The starting design is an antibody Fv that lies across the helices and a connecting loop of its target, an RNA polymerase sigma-70 region 4 domain-containing protein from Streptomyces. All structures and binding outcomes here are computed predictions rather than measurements.

Target sequence: MATQDDVKKIRKDYDEALAGAEVARAKALAQAADQMPQKDIIEATGYSRETVRRIIIEGRKLLATEG

Starting design: VH: QVQLVQSGAEVKKPGSSVKVSCKASGGSISNSAIGWVRQAPGQGLEWVGSVIVKSGTTNYARKFQGRVTITADKSSNIAYMELTSLRFEDTAVYYCARAPEHFGGALFALSAGALDVWGQGTTVTVSS VL: QSALTQPPSASGSPGQSVTISCTGTYNDVGRLVQVSWYQQHAGKVPKLMIFESSLGPSGVPDRFSGSKSGNTASLTVSGLQAEDEADYYCSSFDFLQFSVVFGGGTKLTVL

Modelled complex:
Amino acid sequence: MATQDDVKKIRKDYDEALAGAEVARAKALAQAADQMPQKDIIEATGYSRETVRRIIIEGRKLLATEG
Amino acid sequence: QVQLVQSGAEVKKPGSSVKVSCKASGGSISNSAIGWVRQAPGQGLEWVGSVIVKSGTTNYARKFQGRVTITADKSSNIAYMELTSLRFEDTAVYYCARAPEHFGGALFALSAGALDVWGQGTTVTVSS
Amino acid sequence: QSALTQPPSASGSPGQSVTISCTGTYNDVGRLVQVSWYQQHAGKVPKLMIFESSLGPSGVPDRFSGSKSGNTASLTVSGLQAEDEADYYCSSFDFLQFSVVFGGGTKLTVL
């Protein structure tokens, strides 16, 4: 039987996993953008052009702060 | 383009069971979850449950636990929802919908995520 | 009763902007996560408009935008057009119920 503290930890772990997944996707799409046209990324993801553009910008910022 | 085509309308008596199929074409559903959402006449959308196609992991809304079974056969590209012990209030349109892994992030592991492709719906009428 | 609260109706005139809200429960574990928005025209199947609170799928115009702040998500429809008249549903994962949940829906009327 899960306690209330168990549920809070499950929520925290998923919040952290979501944040990590968003960072990883942003970096991956930014790196892909160096190797293929944006239209190919849009087609492969099914994301809108504006969504892909925003994610690539974020990914480039994230990669720059690691360098 | 993935498309989801559902089985035809059903008229059922109270206490019986219904099994609705959801066949995908134009692409594989192996990297997706399939969710089931129902809509009673004049009402809003209601979550029934889902299955991660690759693993068979399910997540059922509590309201349906014990009465619903959701499965997927990745080799045939078909998902199923079976609802048992039918009641009058189960009368609704039942939709299947795809939740691709990249639209769900970490929530995909909970068989949750955004539903980007929807079937046409299957009307289930429970009548005596 | 829905774990996500939406106003039952909203309206605007052509060319204006309308914002539809979606509010989760108050406790920590009921806070909204990765909100999706669906549009449903009368007699039609739902269509995904926004995923992950603010991202758009291909084929959805950018005049549909989403945001989330605290425990409230918002769908904003700018440049309102007659075809935007539909029911709009938010959806999120509820960690208390451990399940996907939908809001009750908002009927958007274009005046």

Numbering runs sequentially along each chain. Light-chain CDR-L1 and CDR-L3 meet the target's helical face from V7 to L18, while CDR-L2 reaches target R25, the G46–S48 loop, T51 and R54. Heavy-chain CDR-H3 spans both areas, touching target Y14, L18 and Y47. Each candidate is compared with the parent sequence, the best design up to that point.

Heavy-chain F103 rests on target Y47, and heavy-chain L110 on target Y14. True or false: F103Y+L110E would boost predicted affinity? False; it goes down, and the parent sequence stays. No reliable binding pose emerges. Placing a hydroxyl and a charge at two nonpolar contacts may be costly, but their effects cannot be separated.

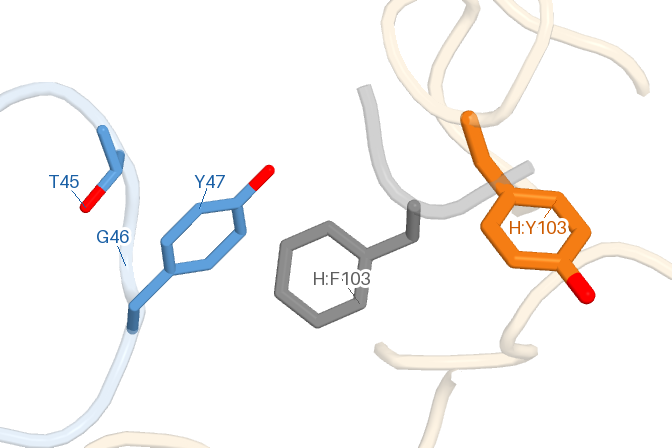
Heavy-chain F103Y, laid onto the parent's pose near target T45, G46 and Y47, with the old side chain gray, the new one orange and target residues blue. The close-ups each come from a single predicted structure, whose polar contacts are dashed; some don't hold up in repeat predictions, and the text doesn't count them.

Light-chain P57, in CDR-L2, only grazes target G46, Y47 and S48. Is the P57W variant predicted to be a stronger binder? No, it is a far weaker one, and is set aside. The complex cannot be modelled with confidence. Proline may shape this loop for its neighbors' contacts, or tryptophan may be too large.

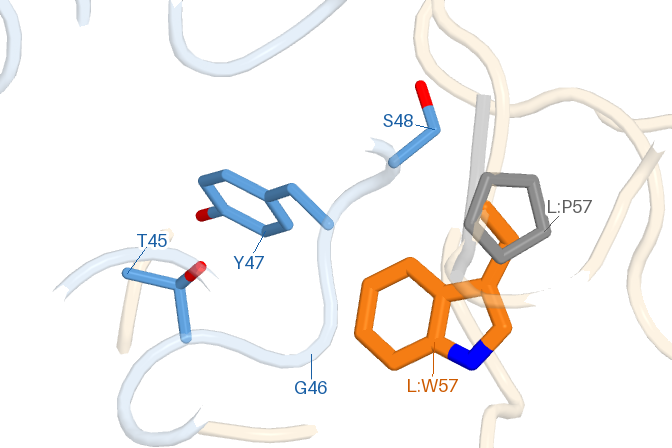
Light-chain P57W beside target T45, G46, Y47 and S48.

Light-chain F51, a framework residue, lies against target Y47. Will F51V let the binder engage the target more strongly? No, much less strongly by prediction, so F51 stays. The pose becomes uncertain. Valine is hydrophobic too, but probably lacks the reach and flat face to cover the tyrosine ring.

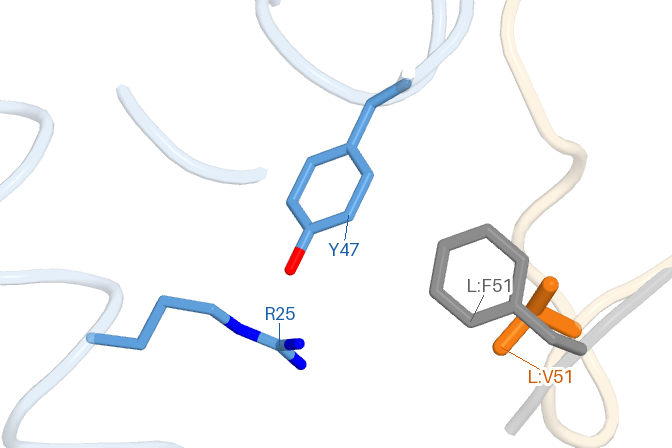
Light-chain F51V, laid onto the parent's pose near target R25 and Y47.

Heavy-chain L107 touches target L18, while light-chain S58 sits against target G46 and shares a backbone hydrogen bond with it. True or false: heavy-chain L107P + light-chain S58L would raise affinity? True, predicted affinity goes up, and this candidate becomes the parent sequence. P107 now meets target Y14, and L58 keeps the backbone bond while reaching target I42. Light-chain V33 and F98 also gain contacts with target Y14 and I10, respectively. Broader nonpolar packing plausibly helps, though neither mutation can take sole credit.

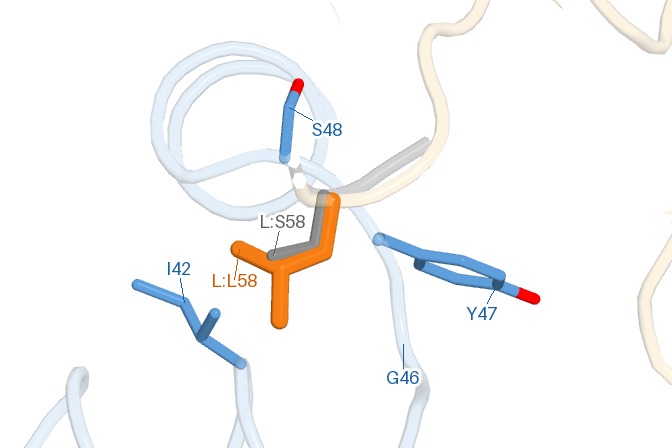
Light-chain S58L beside target I42, G46, Y47 and S48.

Light-chain G56 hydrogen-bonds through its backbone to target S48 and T51, and heavy-chain L110 started out against target Y14. Is the heavy-chain L110F + light-chain G56T variant a stronger binder? Yes, it is predicted to be stronger, and both mutations carry forward. T56 keeps the backbone bonds and adds side-chain bonds to both target hydroxyl residues, while F110 just brushes target I10. Light-chain Q34 gains a hydrogen bond to target E22, and light-chain D62 loses its contact with the like-charged target E50. Threonine's extra bonds are an attractive explanation, but the mutation is not tested alone.

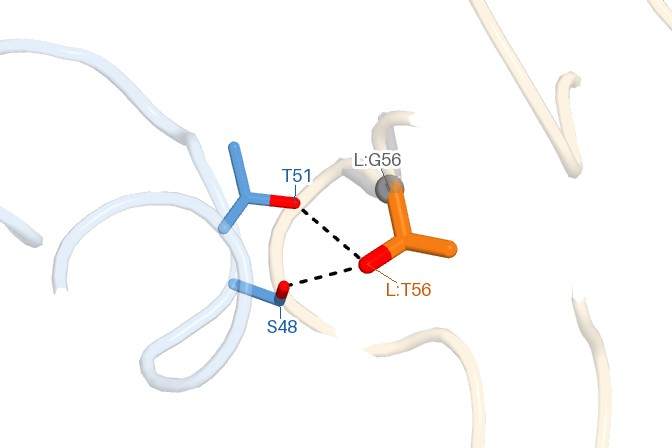
Light-chain G56T beside target S48 and T51.

Heavy-chain F103 lies on target Y47, and heavy-chain F110 skims target I10. Will F103V+F110I let the binder engage more strongly? No, less strongly in the prediction, and the pair is dropped. V103 meets target A24 and R25 instead, and I110 hardly reaches target Y14. Heavy-chain H102 loses its hydrogen bonds to target R25 and T45, suggesting that the smaller side chains let CDR-H3 settle differently.

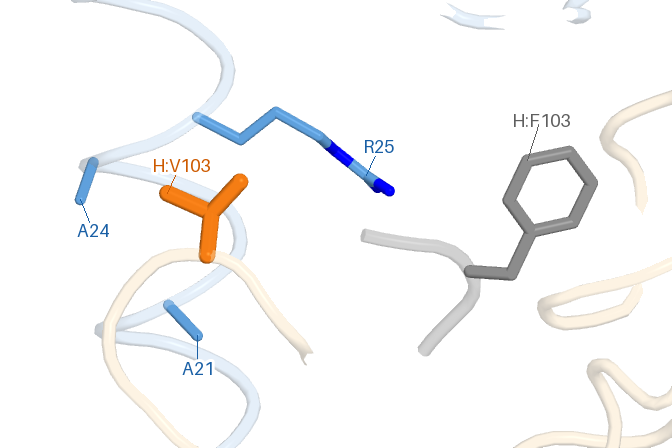
Heavy-chain F103V near target A21, A24 and R25, with the parent binder laid onto the new pose.

Light-chain R31 makes a backbone hydrogen bond to target R11, and light-chain F95 covers target I10, R11 and Y14. True or false: R31I+F95Y would improve affinity? False; computed affinity falls, leaving the parent sequence in place. I31 loses the bond and retains only a glancing touch, while Y95 no longer contacts target I10. Either loss could be responsible.

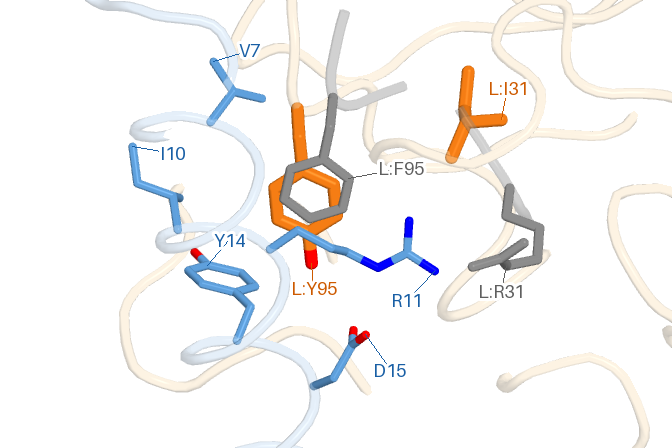
Light-chain F95Y+R31I near target V7, I10, R11, Y14 and D15.

Light-chain L58 sits against target I42, G46 and S48, and light-chain F95 against target I10, R11 and Y14. Is the L58Y+F95A variant a stronger binder? No, it is expected to be much weaker, and is discarded. Y58 keeps most of leucine's contacts, but A95 reaches only target Y14. The pose shifts, bringing light-chain L96 onto target R11 and costing heavy-chain H102 its bonds to target R25 and T45. Removing the ring at 95 is a likely cause, although Y58 may contribute.

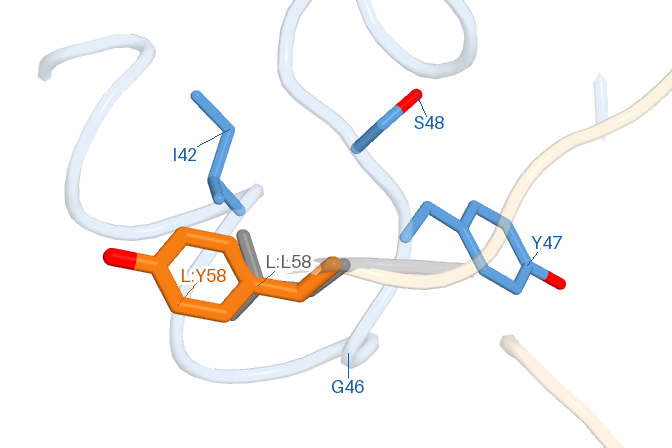
Light-chain L58Y beside target I42, G46, Y47 and S48.

Light-chain E52 forms a salt bridge with target R25 but also lies near the like-charged target E22. Will E52W let the binder engage more strongly? No, the prediction is far weaker engagement, so E52 remains. No dependable pose is found. Losing the salt bridge seems to outweigh any relief from repulsion, and tryptophan's bulk may add strain.

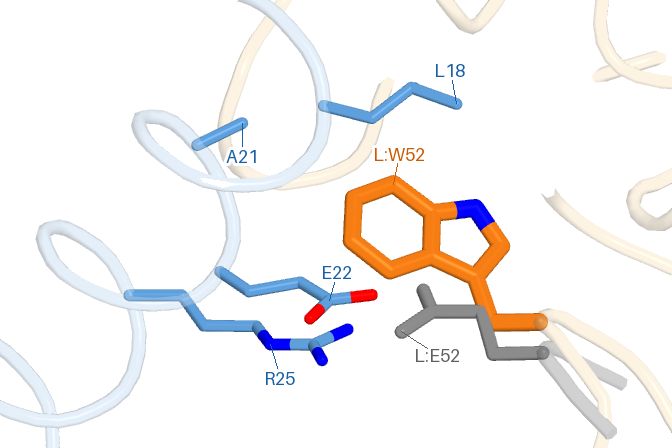
Light-chain E52W near target L18, A21, E22 and R25.

True or false: light-chain E52I, putting a compact hydrophobic residue in place of the glutamate paired with target R25, would boost affinity? False; predicted affinity drops sharply, and the parent sequence stands. The pose is again uncertain. Because isoleucine is much smaller than tryptophan, the missing charge looks a better explanation than bulk.

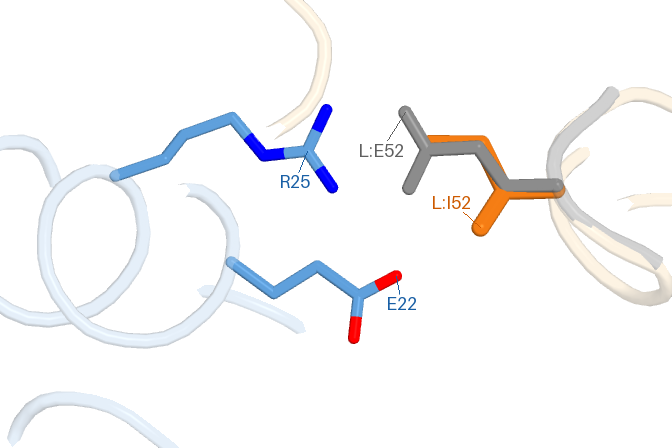
Light-chain E52I, laid onto the parent's pose near target E22 and R25.

Light-chain V33, in CDR-L1, contacts target R11 and Y14. Is the V33Q variant a stronger binder? Yes, it is modelled as stronger and becomes the parent sequence. Q33 hydrogen-bonds to target D15 and leans on target L18, while heavy-chain S111 gains a hydrogen bond to target Y14. Glutamine appears to suit this mixed surface, offering an amide to the acid and a short carbon stem to the leucine.

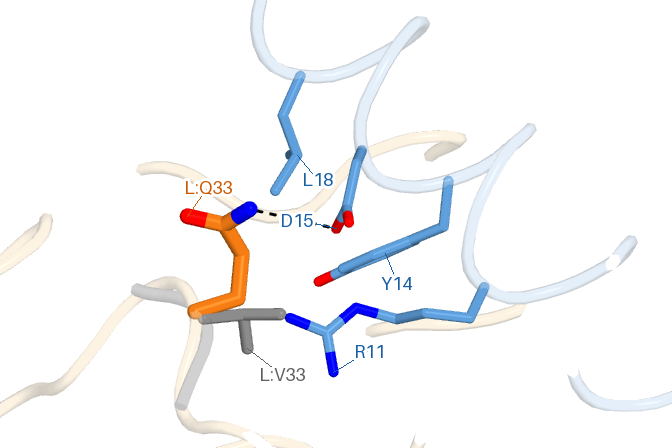
Light-chain V33Q near target R11, Y14, D15 and L18.

Will light-chain F51S, which replaces the ring lying on target Y47 with a small polar group, let the binder engage more strongly? No, far less strongly by prediction, and it is not kept. The binder has no trustworthy placement. Serine and valine differ in polarity but both lack the ring, which points to a need for its broad surface.

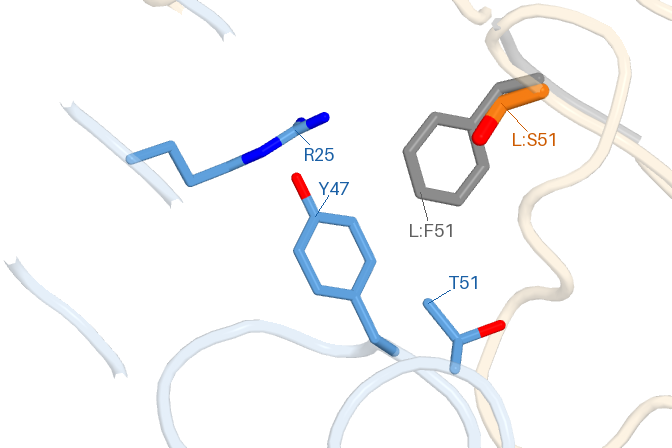
Light-chain F51S near target R25, Y47 and T51.

Light-chain F95 still spans target I10, R11 and Y14. True or false: F95Q would increase affinity? False; computed affinity falls steeply, so F95 stays. Q95 touches only target Y14, and heavy-chain H102 again loses its bonds to target R25 and T45. This single mutation suggests that phenylalanine both fills a local patch and steadies the wider interface.

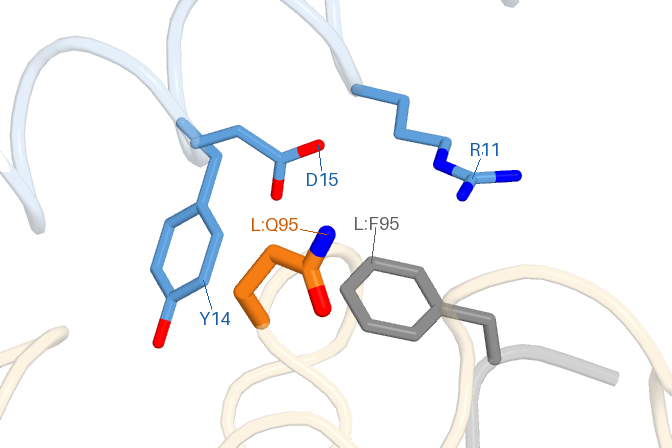
Light-chain F95Q near target R11, Y14 and D15, with the parent binder laid onto the new pose.

Light-chain L55 nestles against target T51. Is the L55Q variant a stronger binder? No, it is predicted to be far weaker, and the parent sequence is unchanged. Its pose cannot be assigned confidently. An amide may be a poor substitute for leucine's nonpolar branch here.

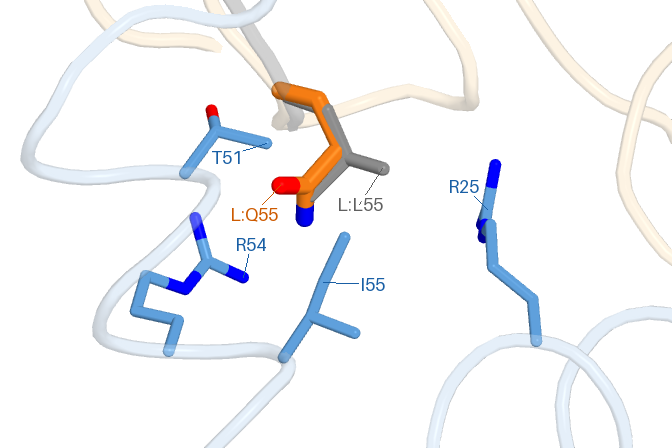
Light-chain L55Q, laid onto the parent's pose near target R25, T51, R54 and I55.

Will light-chain L55N, a shorter amide in place of the leucine on target T51, let the binder engage more strongly? No, modelled binding is much weaker, and L55 is retained. N55 still touches T51 and hydrogen-bonds to target R54, but light-chain S54 loses its own bond to that arginine. One bond is merely traded for another, and both amides at 55 probably give up useful hydrophobic character.

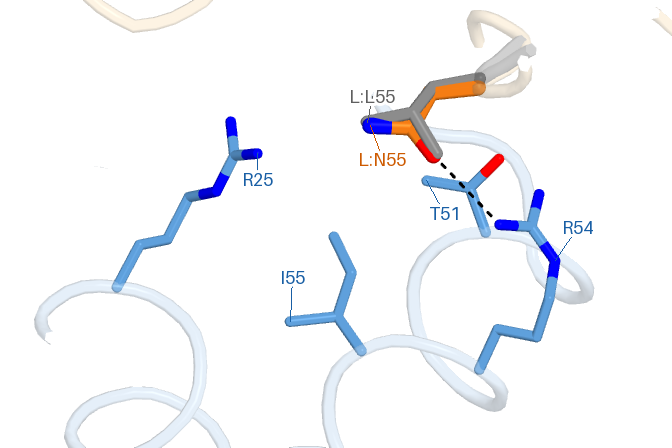
Light-chain L55N near target R25, T51, R54 and I55.

True or false: light-chain E52Y, offering target R25 a hydroxyl-bearing ring in place of its salt-bridge partner, would boost affinity? False; expected affinity goes far down, and the mutation is rejected. No convincing pose results. Like tryptophan and isoleucine, tyrosine is uncharged, and its ability to hydrogen-bond apparently cannot replace the carboxylate.

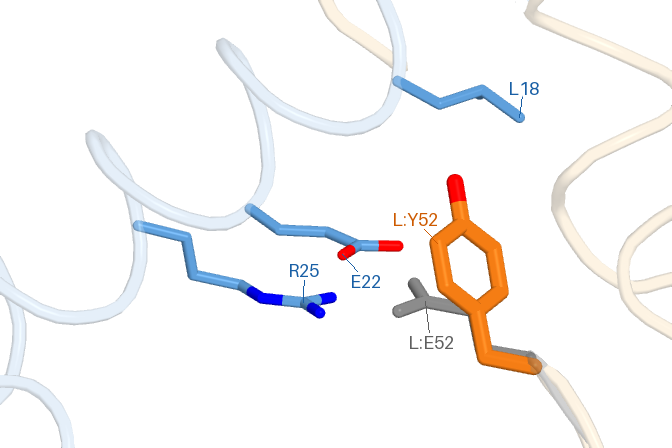
Light-chain E52Y, laid onto the parent's pose near target L18, E22 and R25.

Heavy-chain A106 touches target L18, and light-chain F95 lies across target I10, R11 and Y14. Is the heavy-chain A106F + light-chain F95W variant a stronger binder? No, it is far weaker by prediction, and neither mutation is adopted. Both larger residues keep the same partners, but CDR-L1 rearranges. Light-chain R31 and L32 gain packing on target R11 and D15, while light-chain V29 loses its contact with target V7 and its bond to target R11, and light-chain Q33 loses its bond to target D15. Added bulk at either site may displace the loop.

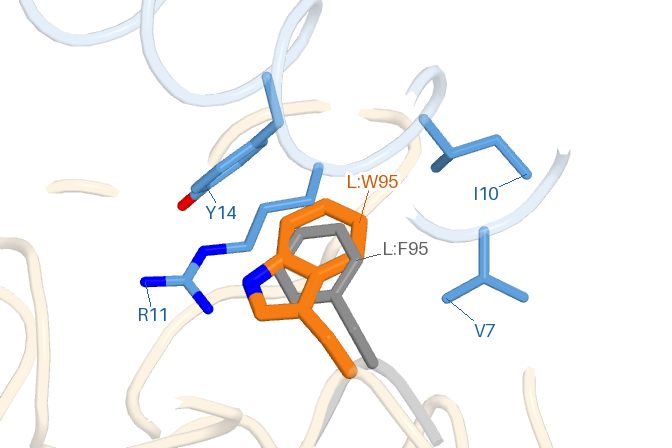
Light-chain F95W near target V7, I10, R11 and Y14.

The best design overall carries heavy-chain L107P+L110F and light-chain V33Q+G56T+S58L. It is predicted to bind far better than the starting design, with a confidently modelled interface in which heavy-chain F110 rests on target Y14.

Final design: VH: QVQLVQSGAEVKKPGSSVKVSCKASGGSISNSAIGWVRQAPGQGLEWVGSVIVKSGTTNYARKFQGRVTITADKSSNIAYMELTSLRFEDTAVYYCARAPEHFGGAPFAFSAGALDVWGQGTTVTVSS VL: QSALTQPPSASGSPGQSVTISCTGTYNDVGRLQQVSWYQQHAGKVPKLMIFESSLTPLGVPDRFSGSKSGNTASLTVSGLQAEDEADYYCSSFDFLQFSVVFGGGTKLTVL

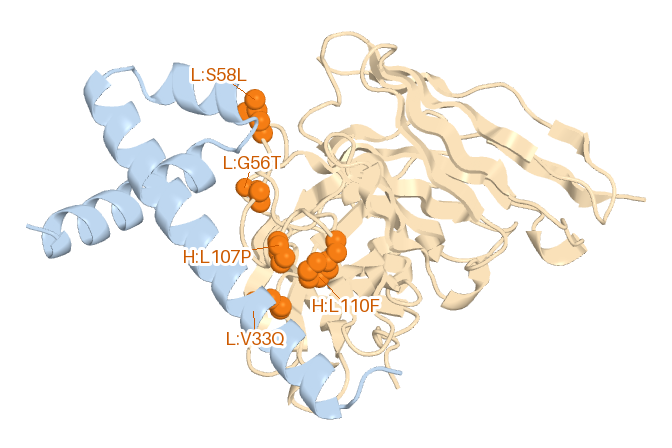
The whole final complex, with the target pale blue, the binder pale orange and side chains that differ from the start as orange spheres.

The predictions favor a binder that holds both the target's helical face and its loop region. On the helix, they favor phenylalanine at light-chain 95 over target I10, R11 and Y14, and glutamine at light-chain 33 beside target D15 and L18. Around the loop, they favor an aromatic ring at light-chain 51 on target Y47, glutamate at light-chain 52 facing target R25, leucine at light-chain 55 on target T51, and proline retained at light-chain 57.

With less certainty, since these changed only in pairs, they favor threonine at light-chain 56 for target S48 and T51, leucine at light-chain 58 for target I42, and F103, P107 and F110 in the heavy chain. They argue against removing the charge at light-chain 52, shrinking the rings at light-chain 51 or 95, putting amides at light-chain 55, or unsettling the hydrogen bonds of heavy-chain H102 and CDR-L1.